Researcher: How does a nanobody grip a site that mixes greasy side chains with exposed backbone? The first call for nonpolar partners, while the second needs hydrogen bonds to replace the water it loses.

Modeller: That is the problem posed by this DUF1292 domain-containing protein from the Terrabacteria group, where the site spans strands, loops and a helical face. Every structure and effect on binding here is computed, and however believable, none is measured.

Researcher: The target sequence is: MSRISIKNMDGTMEEVDLVNAFKINELNKRFVILSKGESAGEGMSKIYVSEFIENEPGVYSLVGIKDDQIWQRVKEAMKQIVES

The starting nanobody is: QVQLQESGGGLVEAGGSLRLSCLGSGLISSLLATGWFRQAPGKEREFVASIFSRVDNTNYADSVKGRFTISRDNAKNTVYLQMSSLKPEDTAVYYCAGTRIDGLMVWGQGTQVTVSS

Structure prediction before any mutation:
Amino acid sequence: MSRISIKNMDGTMEEVDLVNAFKINELNKRFVILSKGESAGEGMSKIYVSEFIENEPGVYSLVGIKDDQIWQRVKEAMKQIVES
Amino acid sequence: QVQLQESGGGLVEAGGSLRLSCLGSGLISSLLATGWFRQAPGKEREFVASIFSRVDNTNYADSVKGRFTISRDNAKNTVYLQMSSLKPEDTAVYYCAGTRIDGLMVWGQGTQVTVSS
Repeated sequence: MSRISIKNMDGTMEEVDLVNAFKINELNKRFVILSKGESAGEGMSKIYVSEFIENEPGVYSLVGIKDDQIWQRVKEAMKQIVES
Repeated sequence: QVQLQESGGGLVEAGGSLRLSCLGSGLISSLLATGWFRQAPGKEREFVASIFSRVDNTNYADSVKGRFTISRDNAKNTVYLQMSSLKPEDTAVYYCAGTRIDGLMVWGQGTQVTVSS
């Protein structure tokens, strides 16, 4: 699966590219790397990392990573992927 | 700061095969993931495949599953896209893209793949 529909807070649907995914077992949480095609200048674009859950087949909710400890653990997991 | 350069595009008959290469100017293994997107004329750029730099997690667009294989060779600092059973609908400019840990995606310049019927 690579293109998913997510439901925004206002109830509208948005399609984004799911680039890749990983799970952090100690948190029992899944995380996705998303691309919305948003430019960041200089020939680059932005990505997003969010927790996700599947509400219905083909419909996903993104849960923002607002807890600083969870965000630090997510950054450590991504660094471990690069360093393994 | 990794820069990416694609190669291996060209003209190929339907049902044929082609291998694209993505060479880094810095270590590709310093990226979280490397992958491929494509853009056909008049269409939005779409995701094709990705692979993490040091673990074998891969992801494929549904339209290419079973036909395309992404792989990496860290000794050559290169990521490959092996394309098989090519269809005219696969005609596009293929871009290599790398995900940095800081949340930015870097892009190559693209390589044209044209599949004739």

Numbering runs sequentially along each chain, not by an antibody scheme, and all changes are in the binder. What does N57S do?

Modeller: Asn57, in CDR2, hydrogen-bonds to the backbone of target Ala21. The change is expected to hurt. Serine only grazes target Asn20 and Ala21, and may be too short to cover this strand. The starting design remains the current lead.

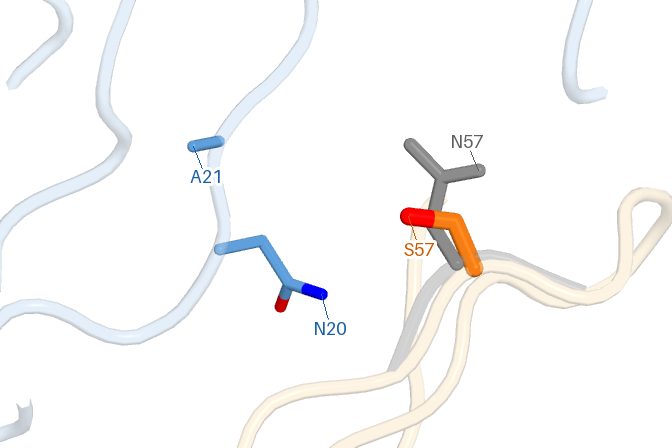
N57S beside target Asn20 and Ala21, with the old side chain gray, the new one orange and target residues blue. Dashes in these pictures mark polar contacts in a single prediction; a bond that most other predictions lack is treated as absent in the text.

Researcher: What about S50N?

Modeller: Ser50, also in CDR2, rests against target Val19 and hydrogen-bonds to its backbone and to Asn20. This variant is far inferior by the score, and no reliable pose emerges. A small hydroxyl probably fits where an amide cannot.

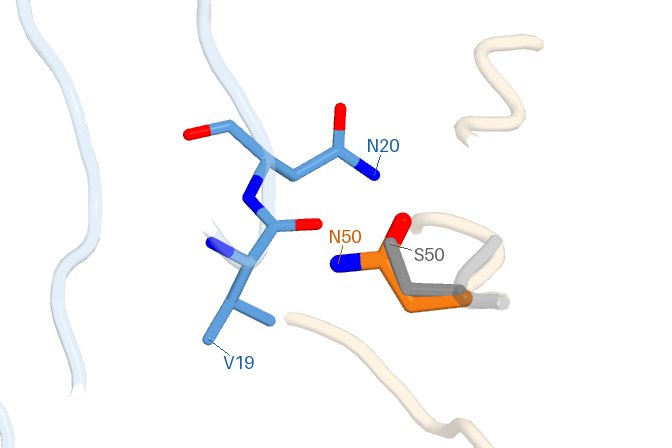
S50N, laid onto the earlier design's pose, near target Val19 and Asn20.

Researcher: And I101V?

Modeller: Ile101, in CDR3, lies against Met78 and Val82 on the target's helix. Valine is predicted to weaken binding sharply, leaving the binder's placement uncertain. It is just one carbon smaller, so reach into this nonpolar patch may matter.

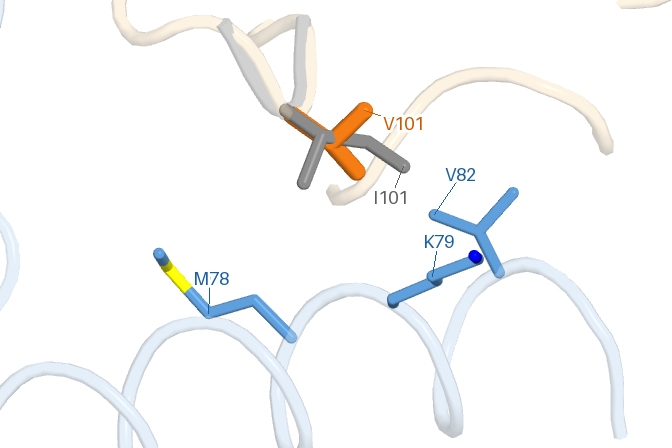
I101V with target Met78, Lys79 and Val82.

Researcher: How does S53E fare?

Modeller: Ser53, in CDR2, only brushes target Ile81 and Val82. Glutamate is expected to hurt badly, and the complex has no trustworthy pose. A larger, charged group may be hard to accommodate beside those nonpolar residues.

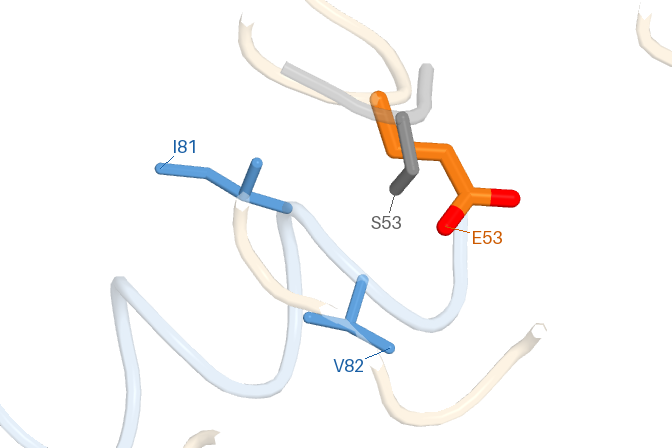
S53E near target Ile81 and Val82.

Researcher: Suppose S29P and G103L come together.

Modeller: Ser29, in CDR1, skims target Val82, and Gly103, in CDR3, makes a backbone-to-backbone hydrogen bond with target Ile47. The pair is predicted to strengthen binding greatly and becomes the current lead. Pro29 still only skims Val82, while Leu103 keeps the bond and adds packing against target Ile47 and Trp71. Binder Met105 gains contact with target Ser45, and binder Trp107 loses target Met44. Leucine may bury more nonpolar surface and proline may stiffen its loop, but the credit cannot be divided.

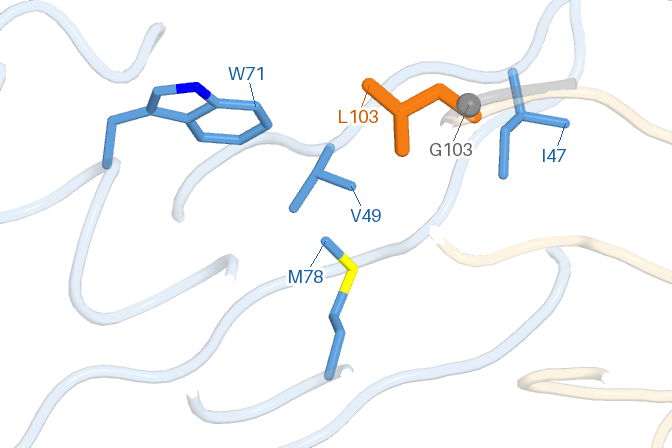
G103L among target Ile47, Val49, Trp71 and Met78.

Researcher: On that lead, what does S50Q do?

Modeller: Ser50 still holds target Val19 and Asn20. By the score, glutamine is far inferior. As with asparagine, there is no dependable pose, which suggests that polarity cannot make up for excess size.

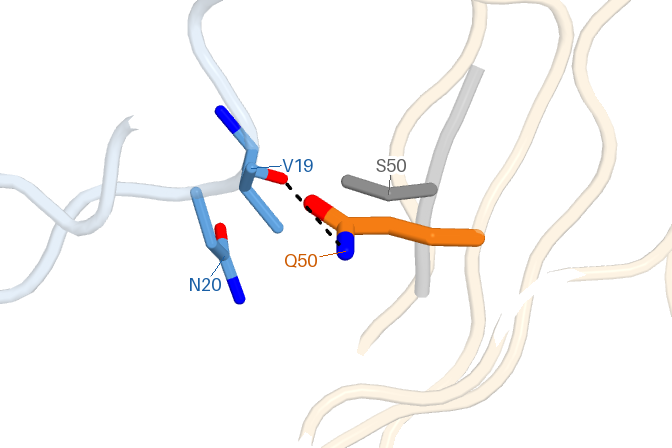
S50Q with target Val19 and Asn20.

Researcher: And R54N?

Modeller: Arg54, in CDR2, contacts target Ile81, Val82 and Ser84 and hydrogen-bonds to the backbone of Val82. The change is expected to help, and joins the current lead. Asn54 bonds to the backbones of both Ile81 and Val82 while staying against Ser84. Carbonyls at the end of a helix lack their usual partners, and a compact amide plausibly serves them well.

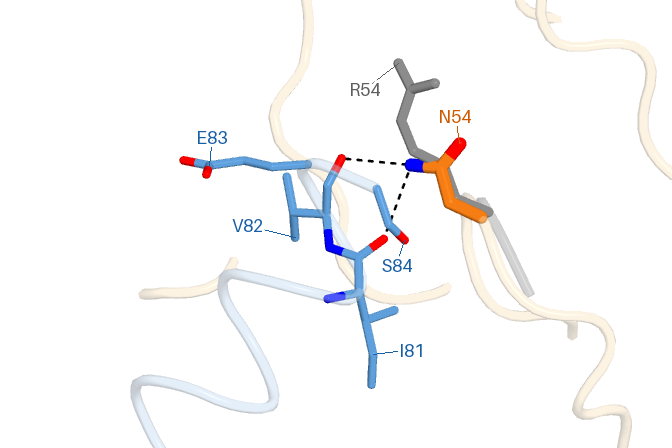
R54N beside target Ile81, Val82, Glu83 and Ser84.

Researcher: What happens with N54A and N57A together?

Modeller: Asn54 makes those helix bonds, while Asn57 bonds to the backbone of target Ala21 and, through its own backbone, to target Asn20. The variant is predicted to weaken binding, so both asparagines stay. Ala54 retains only Ser84, Ala57 only the Asn20 bond, and binder Val55 loses target Ile81. Lost hydrogen bonds and lost surface could both contribute, in unknown shares.

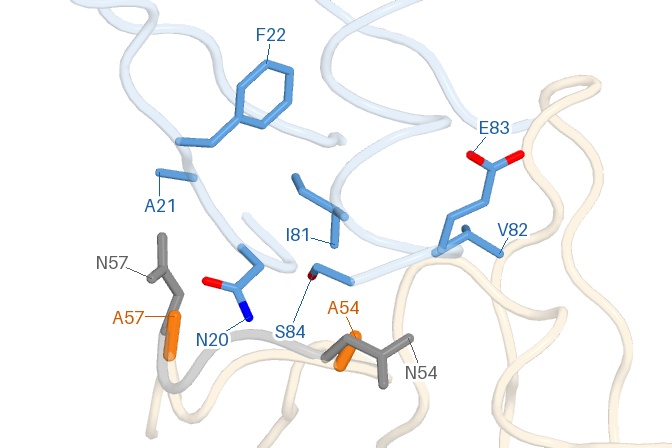
N54A and N57A with target Asn20 to Phe22 and Ile81 to Ser84.

Researcher: How about L32I with S53W?

Modeller: Leu32, in CDR1, nestles among target Ile33, Met78, Ile81 and Val82, while Ser53 lightly touches Ile81. This combination is inferior by the score. Ile32 keeps only Met78 and Ile81, Trp53 finds no lasting partner, and binder Val55 again loses Ile81. Isoleucine's branching may fit the cluster poorly, or tryptophan's bulk may disturb CDR2.

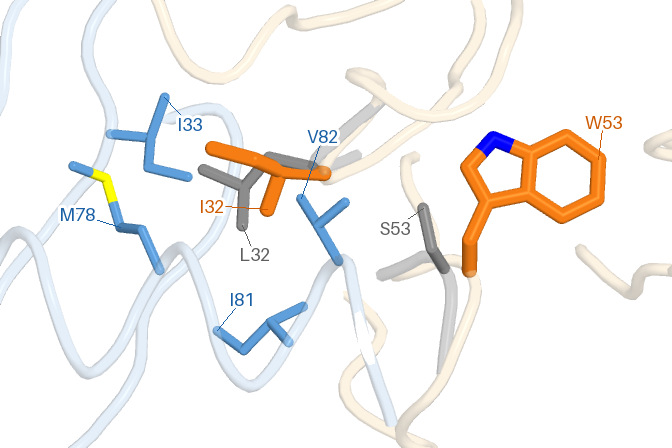
L32I and S53W near target Ile33, Met78, Ile81 and Val82.

Researcher: And L32F alone?

Modeller: This replaces the same leucine in that nonpolar cluster. Predicted binding is about unchanged, and the lead keeps Leu32. Phenylalanine holds target Ile33, Met78 and Ile81 and trades Val82 for Ile47, while binder Met105 loses its packing on target Ser45. The site seems to accept a nonpolar ring without rewarding it.

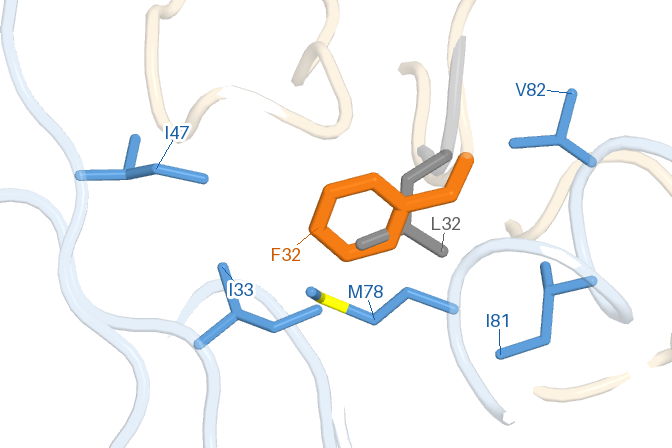
L32F among target Ile33, Ile47, Met78, Ile81 and Val82.

Researcher: What does I101D do?

Modeller: In the current lead, Ile101 leans on target Met78 and Lys79. Aspartate is expected to hurt severely. It makes only faint contact with those residues and Val82, and forms no salt bridge with the lysine. Binder Leu32 loses target Val82 and binder Met105 its packing on Ser45, though Trp107 regains Met44. Like valine, aspartate probably supplies too little nonpolar reach.

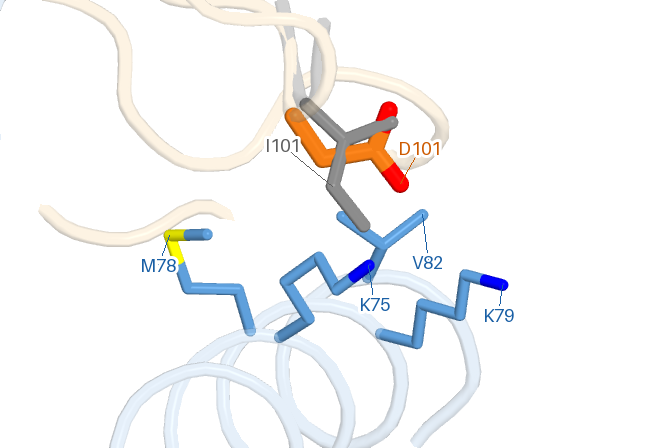
I101D with target Lys75, Met78, Lys79 and Val82.

Researcher: What about N57Q?

Modeller: Asn57 bonds to target Asn20 and Ala21. The variant scores about level with the lead and is not kept. Gln57 preserves the bond from its backbone to Asn20 but loses the one to Ala21. That bond therefore looks dispensable, and serine's earlier cost may owe more to its small size.

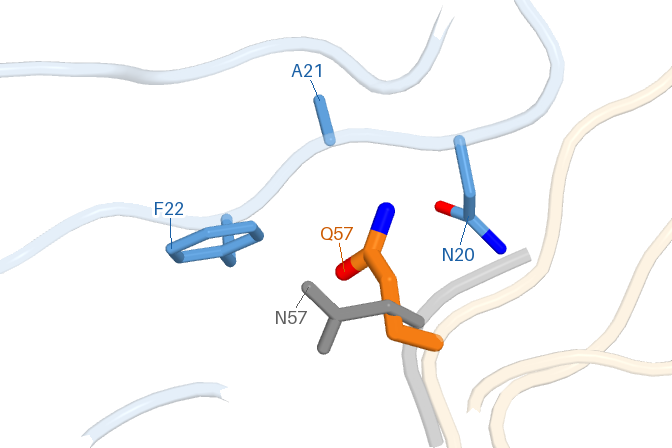
N57Q beside target Asn20, Ala21 and Phe22.

Researcher: And L32Y?

Modeller: Leu32 contacts target Ile33, Met78, Ile81 and Val82. With tyrosine, binding is predicted to weaken greatly. The ring keeps all but Val82. Binder Val55 and Met105 lose their packing on target Ile81 and Ser45, while Trp107 regains Met44. Since phenylalanine is tolerated, the likely trouble is the hydroxyl, crowded or left without a partner in greasy surroundings.

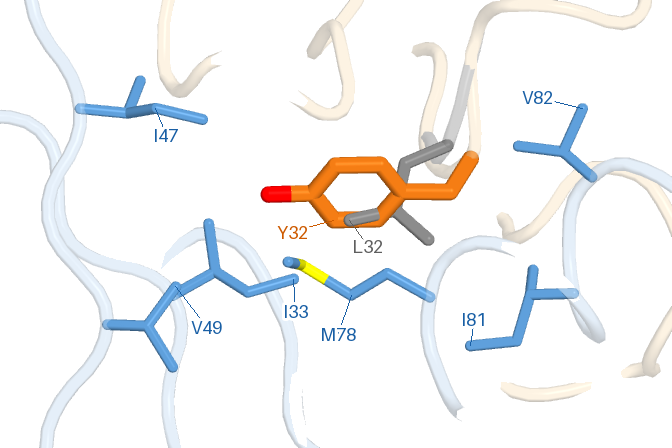
L32Y among target Ile33, Ile47, Val49, Met78, Ile81 and Val82.

Researcher: What if L32Q is paired with L103D?

Modeller: Leu32 occupies that cluster, and Leu103 both lies against target Ile47 and bonds to its backbone. The pair is far inferior by the score, with no credible pose. Burying an amide and a charge in place of leucines is probably costly, though either change could dominate.

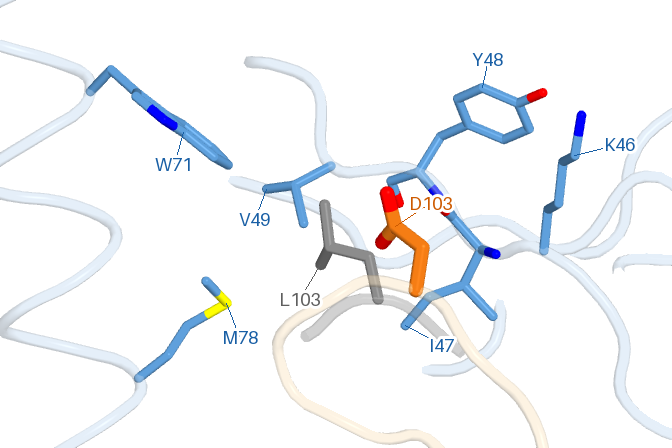
L103D, laid onto the earlier design's pose, near target Lys46 to Val49, Trp71 and Met78.

Researcher: How does I51T fare?

Modeller: Ile51, in CDR2, has only marginal contact with target Asn20. The change is expected to make little difference and is not adopted. Threonine is equally peripheral, and binder Val55 loses target Ile81 at no evident cost.

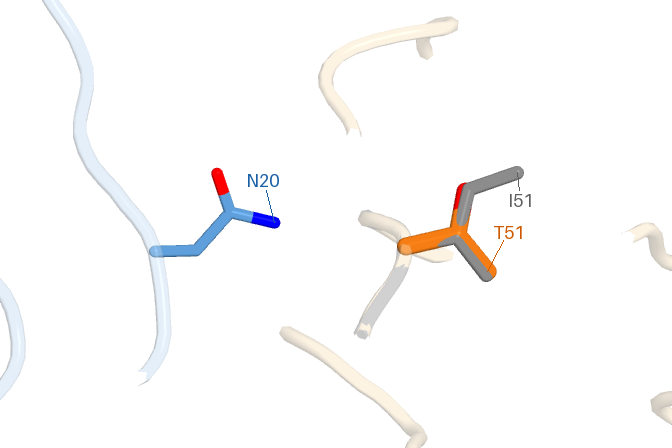
I51T near target Asn20.

Researcher: And I51V?

Modeller: Here the same isoleucine, at the fringe of target Asn20, gets shorter. The score again holds about steady, so Ile51 stays. Valine also just grazes Asn20, suggesting that this side chain does little at the interface.

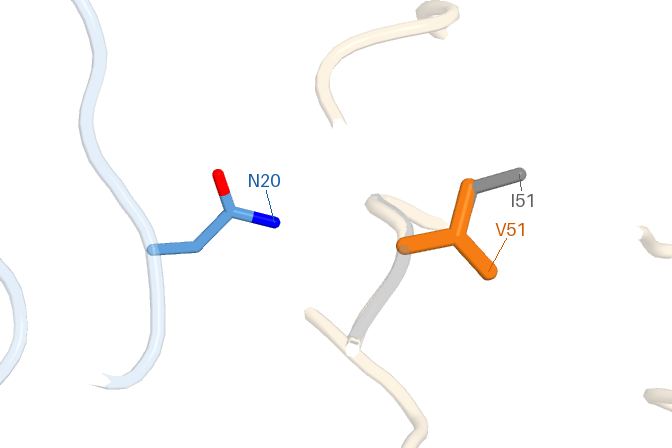
I51V near target Asn20.

Researcher: What about N57Y with T99L?

Modeller: Asn57 bonds to target Asn20 and Ala21, and Thr99, in CDR3, rests on target Ile47. Predicted binding stays about the same, and the lead stands. Tyr57 keeps the Asn20 bond and swaps the Ala21 bond for packing on target Phe22, while Leu99 adds target Ile33. Binder Leu103 and Trp107 gain packing on target Val49 and Ser45, but binder Leu32 and Val55 lose Ile33 and Ile81. Gains and losses may simply cancel.

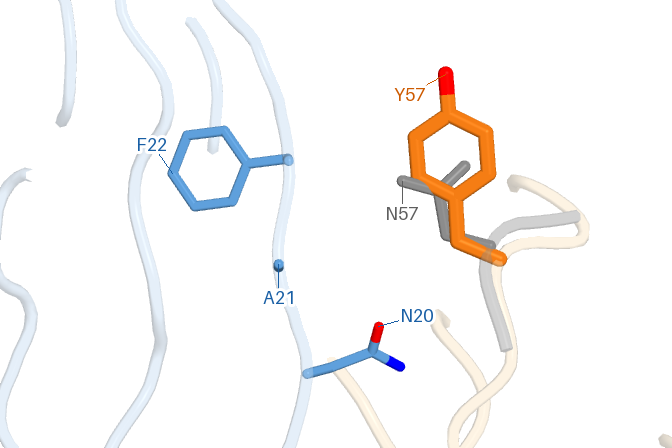
N57Y beside target Asn20, Ala21 and Phe22.

Researcher: And S50I?

Modeller: Ser50 sits against target Val19, bonding to its backbone and to Asn20. Isoleucine is expected to hurt greatly, and again no convincing pose appears. Both polar and nonpolar larger residues fare badly here, which points to a tight space suited to serine's hydroxyl.

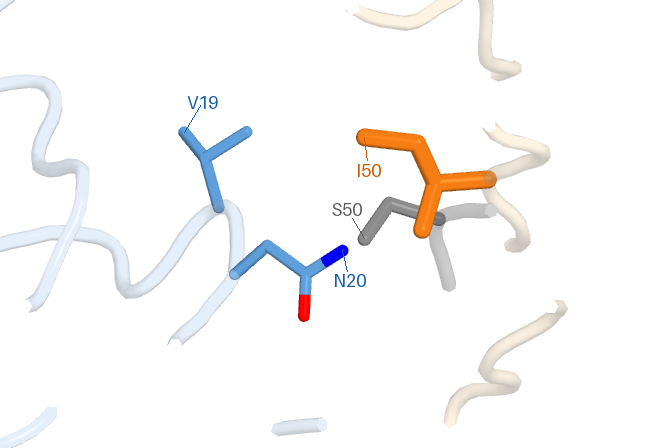
S50I with target Val19 and Asn20.

Researcher: Which design comes out best overall?

Modeller: The one carrying S29P, R54N and G103L. It is far superior to the start by the score, and its interface is modelled with confidence.

Its sequence is: QVQLQESGGGLVEAGGSLRLSCLGSGLIPSLLATGWFRQAPGKEREFVASIFSNVDNTNYADSVKGRFTISRDNAKNTVYLQMSSLKPEDTAVYYCAGTRIDLLMVWGQGTQVTVSS

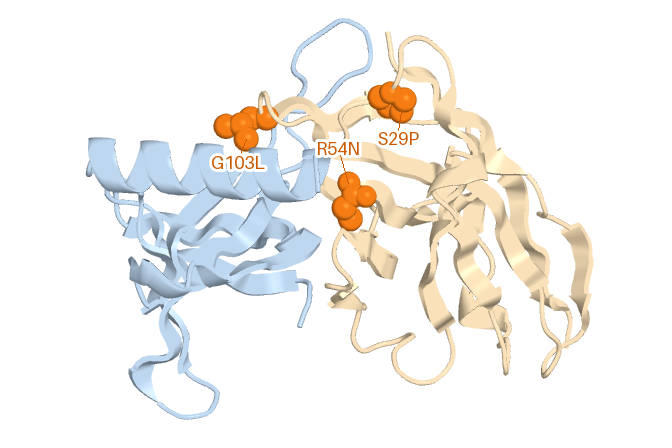
The whole final complex, with the target pale blue, the binder pale orange and side chains that differ from the start as orange spheres.

Researcher: So what does this target want from a binder?

Modeller: The predictions favor nonpolar side chains on the patch around target Ile33, Ile47, Met78 and Ile81: leucine or phenylalanine at binder position 32, isoleucine at 101, and leucine at 103, whose benefit appears only alongside Pro29. For the target's exposed backbone they favor compact polar residues, with Ser50 at the Val19 strand and Asn54 at the end of the helix. Binder position 57 accepts asparagine or glutamine, and 51 tolerates threonine or valine. Binder Phe47, Phe52, Asn59 and Met105 also line the modelled interface, along with a salt bridge from binder Glu44 to target Arg3, though no variant tests them.

The predictions argue against enlarging binder position 50, shortening 57 or 101, putting glutamate at 53, and bringing polar or charged groups into the nonpolar patch.